The target is a putative restriction endonuclease domain-containing protein from Streptomyces.

Target sequence: MIVEVLSPGHDGTERDREPKRRAYAGAGIPVYVLIDDYDGHGTVTVLAAPRPDEAVYTDVHRVAYGIDVIIPEGPAKGFVIGEAITGPARGA

Starting minibinder sequence: DNYSGLYLVLDGEEEAEEDGKIVTVPRIRLYDIPGDKPLSPSLKRIGEELVKELRKEEEAEALAAAQ

Predicted complex (target, then binder):
Amino acid sequence: MIVEVLSPGHDGTERDREPKRRAYAGAGIPVYVLIDDYDGHGTVTVLAAPRPDEAVYTDVHRVAYGIDVIIPEGPAKGFVIGEAITGPARGA
Amino acid sequence: DNYSGLYLVLDGEEEAEEDGKIVTVPRIRLYDIPGDKPLSPSLKRIGEELVKELRKEEEAEALAAAQ
Repeated sequence: MIVEVLSPGHDGTERDREPKRRAYAGAGIPVYVLIDDYDGHGTVTVLAAPRPDEAVYTDVHRVAYGIDVIIPEGPAKGFVIGEAITGPARGA
Repeated sequence: DNYSGLYLVLDGEEEAEEDGKIVTVPRIRLYDIPGDKPLSPSLKRIGEELVKELRKEEEAEALAAAQ
């Protein structure tokens, strides 16, 4: 399992994240978690169910900070990422 | 400006001692993502809390299994 925590203001982040997602899925990493506050909005993204031959994740969960998301697979299966970790939801 | 980030990698198991007992726990590795600015304090705190909670939960499970 890999967790990436990113600072805001990383231009081209979507393009940088795309090569990383493909590399991790191709390597068979069971879970990839991205925690960021891009544009001042806090988001947790959980990518799972990799298809290494296609270099994609087929299971995608996104929640705001403060909302529970459960790690679905891997060494941390059942672990909850929620407000105790992310803090409260960041409003508009 | 590019901001820094943090990777946490769970990539296997390691042995730890708990009250004189050897238990197996997940290996957690921290890596910095290089950037022009340091990781924001709020994101650094999130990374620290994540590691803390992962190790806390794993240690509790390991101790229960060692009983």

Every structure and binding outcome here is a computational prediction, and none comes from an experiment.

## Design 1: Leu43Val

Leu43, in the binder's helix, rests against the target's Val5, Leu6 and Ser7. With Leu43Val, the binder is expected to bind more tightly.

Valine keeps the contacts with Val5 and Ser7, while binder Ile46 shifts from the target's Ile85 and Thr86 onto Val5. A shorter side chain may let the helix sit more comfortably, even though binder Ser4 loses a backbone hydrogen bond to Ser7. This design becomes the template, the best so far and the base for further mutations.

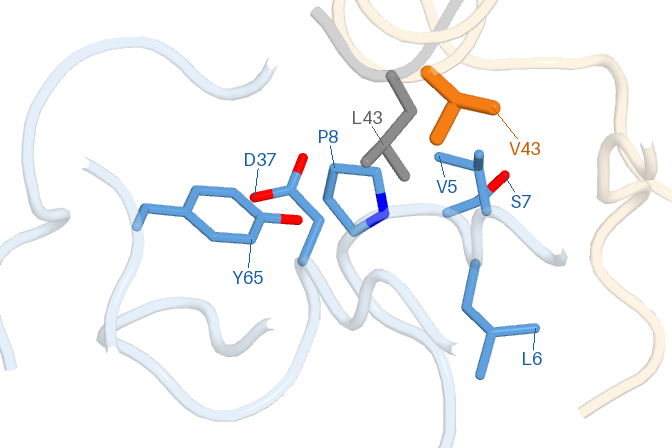
Leu43Val, with the old side chain in gray, the new one in orange, and target residues including Val5, Leu6 and Ser7 in blue. The close-ups each come from a single predicted structure, whose polar contacts are dashed; the text goes by what most predictions agree on, which may be fewer bonds.

## Design 2: Val43Asn+Leu54Phe

In the template, Val43 touches target Val5 and Ser7, and Leu54, further along the helix, touches Phe79. Modeling suggests that with Val43Asn+Leu54Phe the binder loses affinity.

Asn43 hydrogen-bonds to the backbone of target Leu6, and Phe54 reaches Ala76 as well as Phe79, but binder Leu50 loses its packing against Val3 and Phe79. That loss may outweigh the gains, though either mutation could be responsible. Neither is kept.

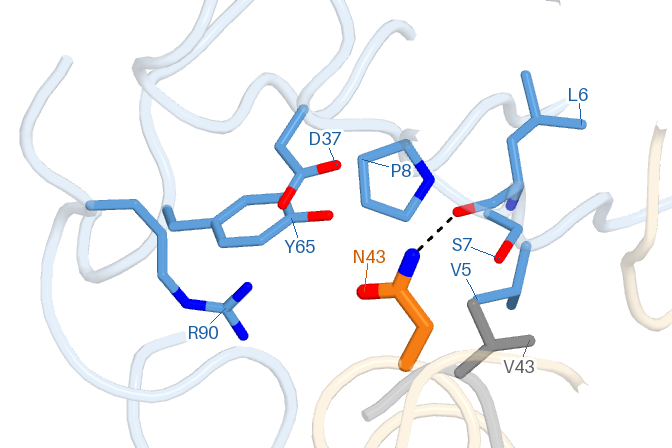
Val43Asn beside target Val5, Leu6, Ser7 and Pro8.

## Design 3: Val43Trp

The same valine, lying against target Val5 and Ser7, becomes tryptophan. Val43Trp is expected to weaken binding severely.

The complex has no reliable predicted arrangement, so there are no new contacts to interpret. Most likely the large indole ring cannot fit where the helix meets the target's strand. Valine stays.

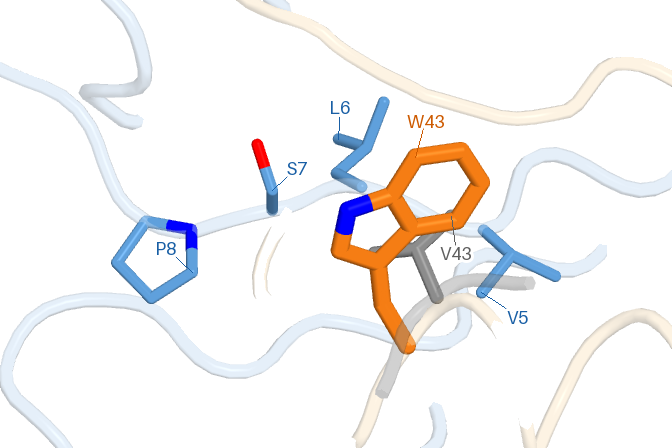
Val43Trp with target Val5, Leu6, Ser7 and Pro8.

## Design 4: Tyr7Arg

Tyr7 sits on the binder's first strand and leans on target Glu4. With Tyr7Arg, the modeled binder appears to hold the target more tightly.

Arginine forms a salt bridge with Glu4, hydrogen-bonds to Tyr24 and lies against Ile2. Binder Ser4 also regains its backbone bond to target Ser7. A flexible side chain that bonds with both Glu4 and Tyr24 probably suits this patch, despite the like charge of nearby target Lys20. Arg7 joins the template.

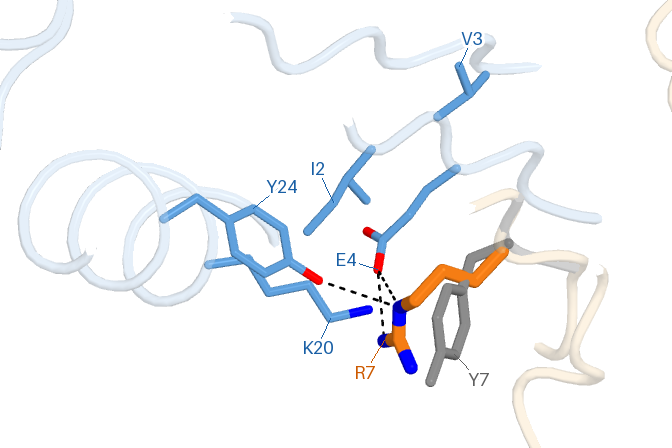
Tyr7Arg among target Ile2, Glu4, Lys20 and Tyr24.

## Design 5: Leu50Val+Glu57Tyr

On the binder's helix, Leu50 nestles among target Val3, Phe79 and Ile85, while Glu57 touches Phe79. Swap in Leu50Val+Glu57Tyr and predicted binding ends up much like the template's.

Val50 only grazes its hydrophobic neighbors, whereas Tyr57 covers target Ala76, Gly78 and Phe79 and hydrogen-bonds to the backbone of Lys77. A loss at one site may cancel a gain at the other. The template is unchanged.

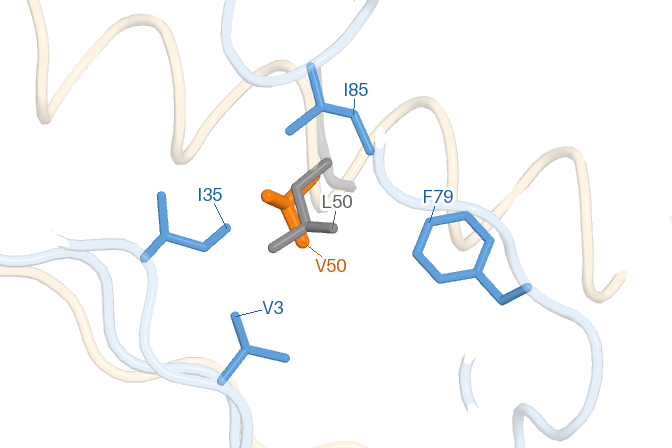
Leu50Val facing target Val3, Ile35, Phe79 and Ile85.

## Design 6: Val43Ser

A small polar residue replaces the binder valine that touches target Val5 and Ser7. Should Val43Ser be adopted, the target is predicted to be held about equally tightly.

Serine trades that packing for a hydrogen bond to the backbone of target Leu6, and binder Ser42 loses its bond to Asp37. Small size seems to matter more here than hydrophobicity. The template keeps valine.

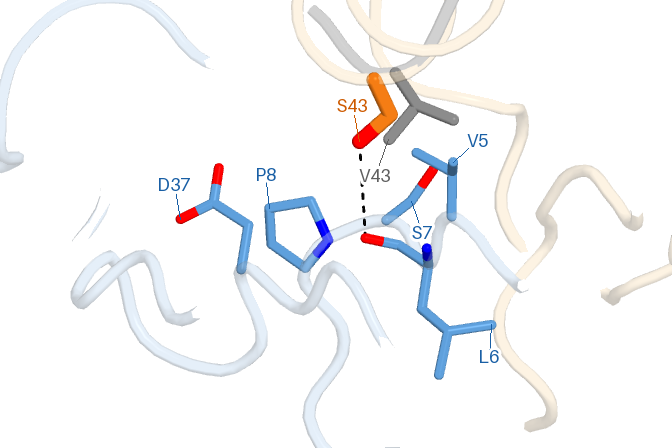
Val43Ser near target Val5, Leu6, Ser7 and Asp37.

## Design 7: Gly5Phe+Arg7Tyr

Binder Gly5 only brushes target Val5, Leu6 and Ser7, while Arg7 engages Ile2, Glu4 and Tyr24. With Gly5Phe+Arg7Tyr, the binder is expected to bind less tightly.

Phe5 rests on target Leu6, and Tyr7 still reaches all of arginine's partners, but the salt bridge is gone, as is the backbone bond between binder Ser4 and target Ser7. Undoing design 4 probably contributes, while the effect of Phe5 cannot be separated out. Both are dropped.

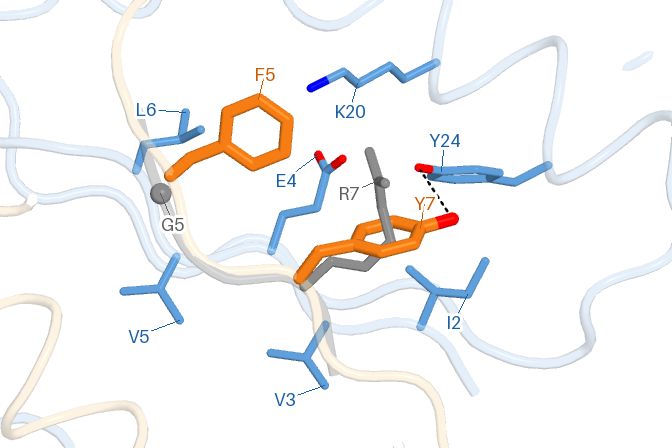
Gly5Phe+Arg7Tyr with target Ile2, Glu4, Leu6, Lys20 and Tyr24.

## Design 8: Leu6Ile

The binder's Leu6 pairs with target Val5, backbone to backbone. Modeling suggests that with Leu6Ile the binder retains its affinity.

Isoleucine makes the same hydrogen bond. Because that bond uses main-chain atoms, another strand-friendly residue can plausibly serve just as well. Leucine remains in the template.

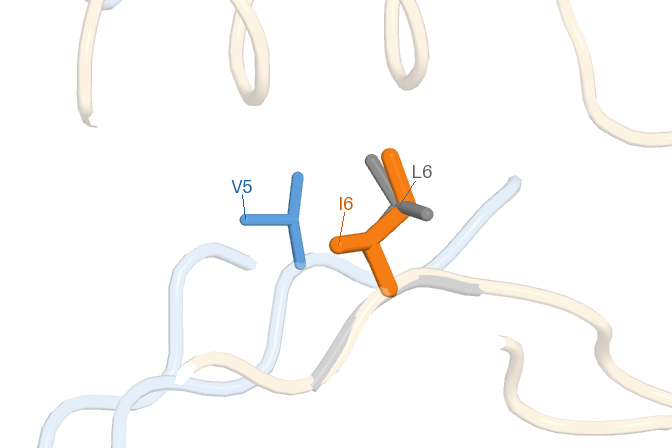
Leu6Ile opposite target Val5.

## Design 9: Gly47Phe+Glu57Phe

Both positions are in the binder's helix, where Gly47 has no steady contact with the target and Glu57 touches only Phe79. Gly47Phe+Glu57Phe is expected to improve binding.

Phe47 reaches target Val5, and Phe57 spreads over Ala76, Gly78 and Phe79. Binder Leu10 also picks up Ala76. The rings probably bury more nonpolar surface, though the gain cannot be assigned to either alone. Both enter the template.

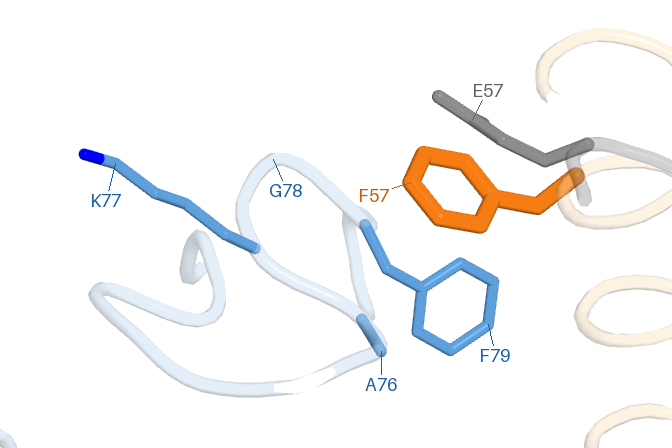
Glu57Phe beside target Ala76, Lys77, Gly78 and Phe79.

## Design 10: Ser4Phe+Phe57Gln

Ser4, in the binder's opening loop, shares a backbone hydrogen bond with target Ser7, and Phe57 covers Ala76, Gly78 and Phe79. With Ser4Phe+Phe57Gln, the modeled binder appears to bind less tightly.

Phe4 keeps the backbone bond and adds another to Ser7, but Gln57 touches only Phe79. Binder Leu10 and Pro26 also slip off target Ala76 and Pro75, respectively. Reduced cover of this target loop could be the cost, as could a bulky ring at position 4. Neither mutation is kept.

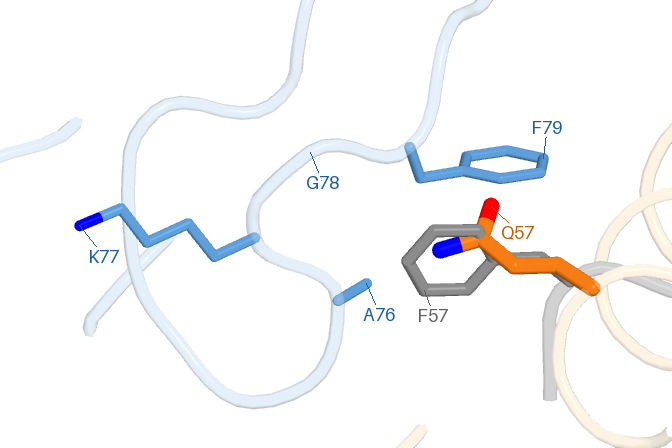
Phe57Gln beside target Ala76, Lys77, Gly78 and Phe79.

## Design 11: Leu10Ile

Binder Leu10 pairs with the backbone of target Met1, and its side chain meets Met1, Pro75 and Ala76. Swap in Leu10Ile and the computed affinity ends up about the same.

Isoleucine preserves everything but the Ala76 contact, and binder Pro26 comes away from Pro75. Those lost contacts seem to count for little. The template keeps leucine.

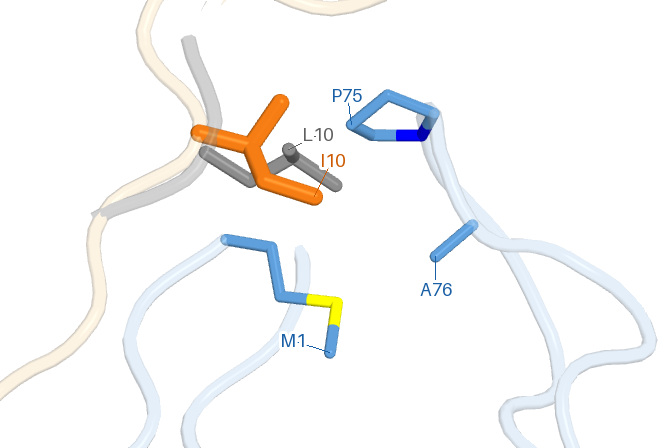
Leu10Ile with target Met1, Pro75 and Ala76.

## Design 12: Asp1Ser

Asp1, at the very start of the binder, makes no lasting contact with the target. Should Asp1Ser be adopted, the target is predicted to be held more tightly.

Serine has no steady partner in this model either, so the contacts do not explain the gain. One possibility is that it helps to remove a negative charge near the target's acidic Glu14 and Asp16. Ser1 is carried forward.

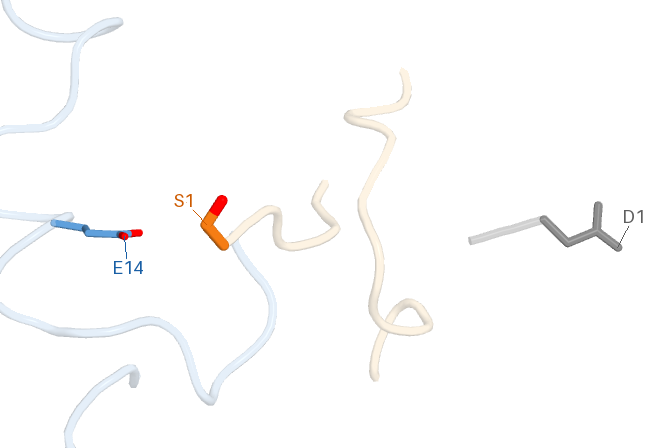
Asp1Ser and target Glu14, with the old binder laid onto the new pose.

## Design 13: Glu18Val+Glu58Leu

Neither Glu18, on the binder's first strand, nor Glu58, on its helix, consistently touches the target. With Glu18Val+Glu58Leu, the binder is expected to bind more tightly.

Val18 still has no partner, and Leu58 just skims target Pro75 and Ala76. Elsewhere, binder Tyr3 gains contact with target Arg17, and Ile46 with Ile35. The benefit may be indirect, through a subtle repositioning or reduced negative charge. Both mutations join the template.

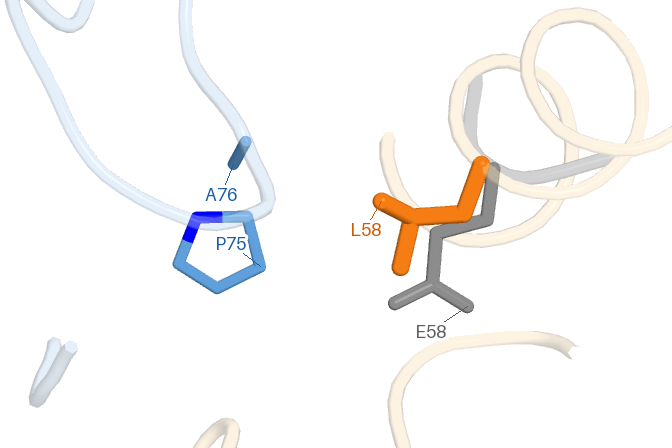
Glu58Leu near target Pro75 and Ala76.

## Design 14: Ser4Asn+Ile46Val

Binder Ser4 bonds to the backbone of target Ser7, while Ile46 sits among Val5, Ile35, Tyr65, Ile85 and Thr86. Modeling suggests that with Ser4Asn+Ile46Val the binder keeps its affinity.

Asn4 holds the backbone bond and adds another to Ser7, while Val46 retains only Val5 and Thr86. Either the pocket tolerates a smaller branched residue or the two changes offset each other. The template stands.

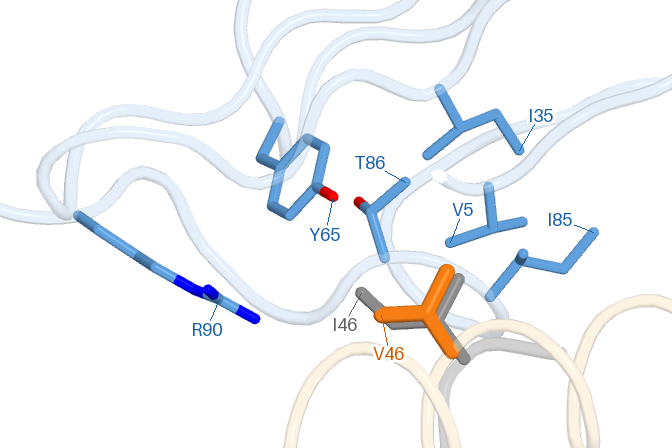
Ile46Val among target Val5, Ile35, Tyr65, Ile85 and Thr86.

## Design 15: Val9Leu

Val9, on the binder's first strand, lies against target Ile2. Val9Leu is expected to leave binding as it is.

Leucine touches the same residue, and neighboring binder Leu8 gains contact with target Val3. Either aliphatic side chain seems sufficient to cover Ile2, and valine stays.

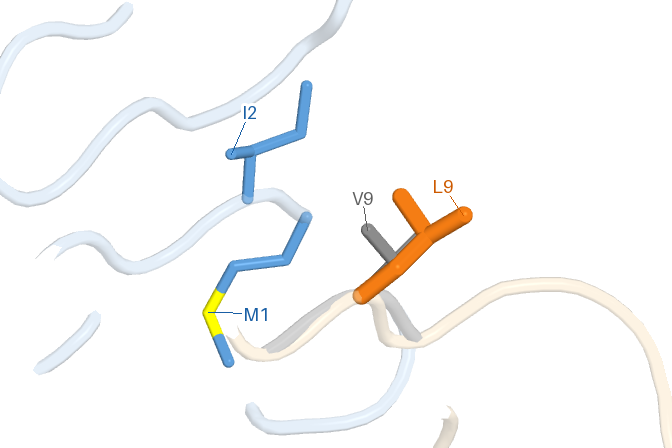
Val9Leu next to target Met1 and Ile2.

## Design 16: Leu6Tyr

Binder Leu6, the backbone partner of target Val5, now becomes aromatic. With Leu6Tyr, the modeled binder appears to bind just as tightly.

The backbone bond survives. Elsewhere, binder Ser42 and Leu58 pick up target Arg90 and Ala76, respectively, while Tyr3 loses Arg17. As with isoleucine, the main chain seems to do the work at position 6. The mutation is not kept.

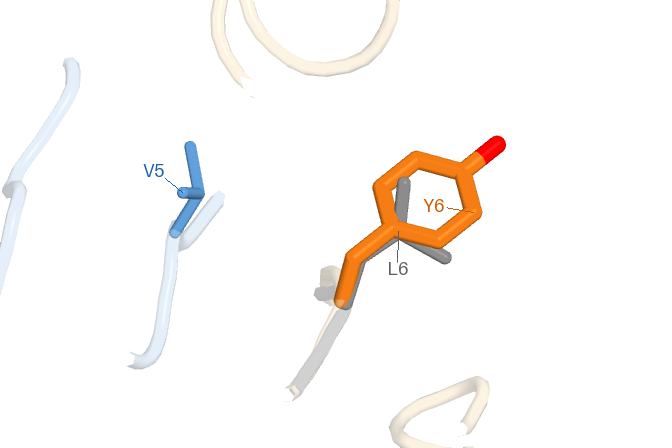
Leu6Tyr opposite target Val5.

## Design 17: Glu49Lys

Glu49, on the binder's helix, rests against target Ile85. Swap in Glu49Lys and predicted binding ends up level with the template's.

Lysine also touches Ile85, suggesting that this contact depends on the side chain's carbon stem more than its charge. Binder Arg45 is no longer close to the like charge of target Arg90, but Ile46 loses Ile85. Glutamate stays.

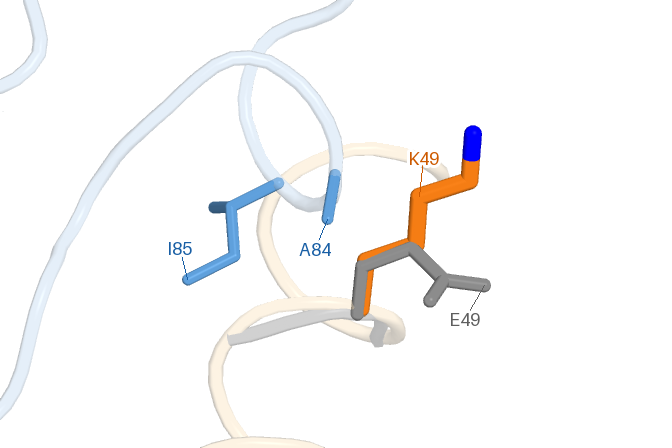
Glu49Lys beside target Ala84 and Ile85.

## Design 18: Arg7Gln+Phe57Asp

Binder Arg7 touches target Ile2, forms a salt bridge with Glu4 and bonds to Tyr24, while Phe57 lies over Ala76, Gly78 and Phe79. Should Arg7Gln+Phe57Asp be adopted, the target is predicted to be held about as tightly as before.

Gln7 keeps Ile2 and hydrogen-bonds to both Glu4 and Tyr24 without placing a positive charge near Lys20. Asp57 touches only Phe79. Neither the salt bridge nor the ring seems indispensable, although a gain at one site could mask a loss at the other. The template is unchanged.

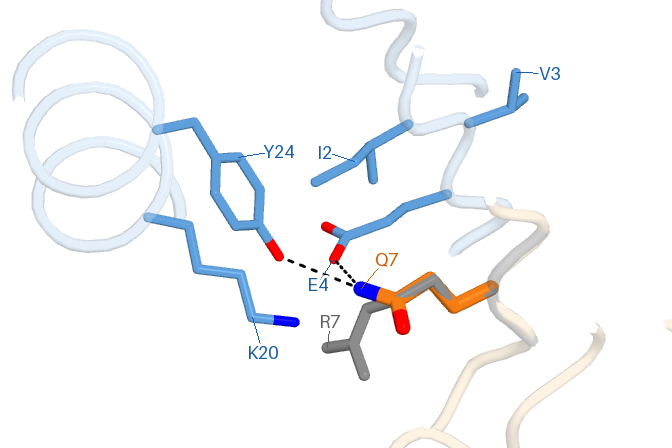
Arg7Gln among target Ile2, Glu4, Lys20 and Tyr24.

## Design 19: Ser4Gly

This mutation removes the side chain of binder Ser4, whose backbone bonds to target Ser7. With Ser4Gly, the binder is expected to bind just as tightly.

Glycine makes the same bond, so the serine hydroxyl probably adds little. Further away, binder Leu58 gains target Ala76 and Ile46 loses Ile85. Serine is retained.

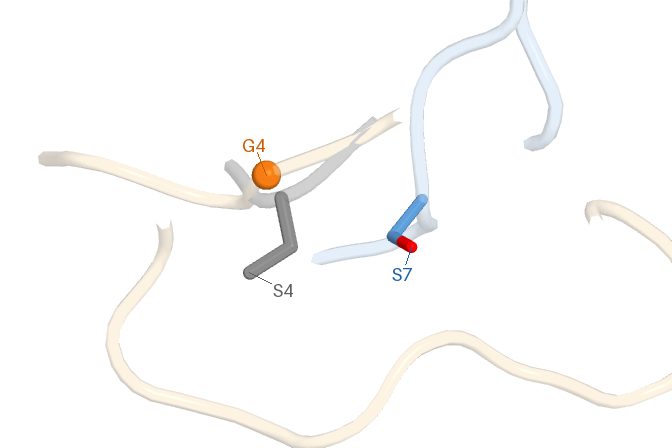
Ser4Gly next to target Ser7.

## What this target wants

The best overall is design 13, which carries Asp1Ser+Tyr7Arg+Glu18Val+Leu43Val+Gly47Phe+Glu57Phe+Glu58Leu. It is predicted to bind far better than the starting binder, and its interface is modeled with confidence.

Final sequence: SNYSGLRLVLDGEEEAEVDGKIVTVPRIRLYDIPGDKPLSPSVKRIFEELVKELRKFLEAEALAAAQ

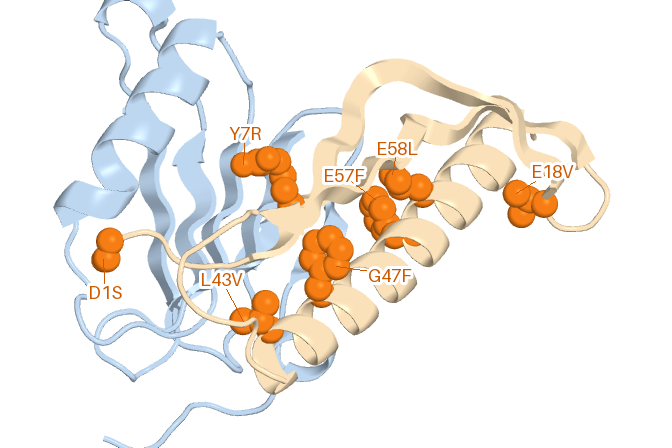
The final complex, with the target in pale blue, the binder in pale orange, and side chains that differ from the start as orange spheres.

The predictions favor a binder that pairs with the target's first strand. Binder positions 4, 6, 8 and 10 make backbone hydrogen bonds to target Ser7, Val5, Val3 and Met1, respectively. Position 6 accepts leucine, isoleucine or tyrosine, and position 4 tolerates small residues. Aliphatic side chains suit position 9, against target Ile2, and position 10, against Met1 and Pro75. Position 7 does best with a long, flexible polar residue that bonds to both Glu4 and Tyr24. Arginine is favored over tyrosine there, and glutamine may also serve.

Alongside that strand, the predictions favor a helix with a nonpolar face. Binder Ile46, Phe47, Leu50, Leu54 and Phe57 cover a target surface running from Val5 and Ile35 across Ile85 to Phe79 and Ala76. Phenylalanines at 47 and 57 help as a pair, though a ring at 57 is not always needed. Position 43 should stay small, as valine or serine.

At the edges, the predictions favor replacing the binder's acidic residues at position 1 and, together, at 18 and 58. The reasons are less clear, although Ser1 does hydrogen-bond to target Asp16 in the final model. The clearest thing to avoid is bulk at binder position 43, above all tryptophan.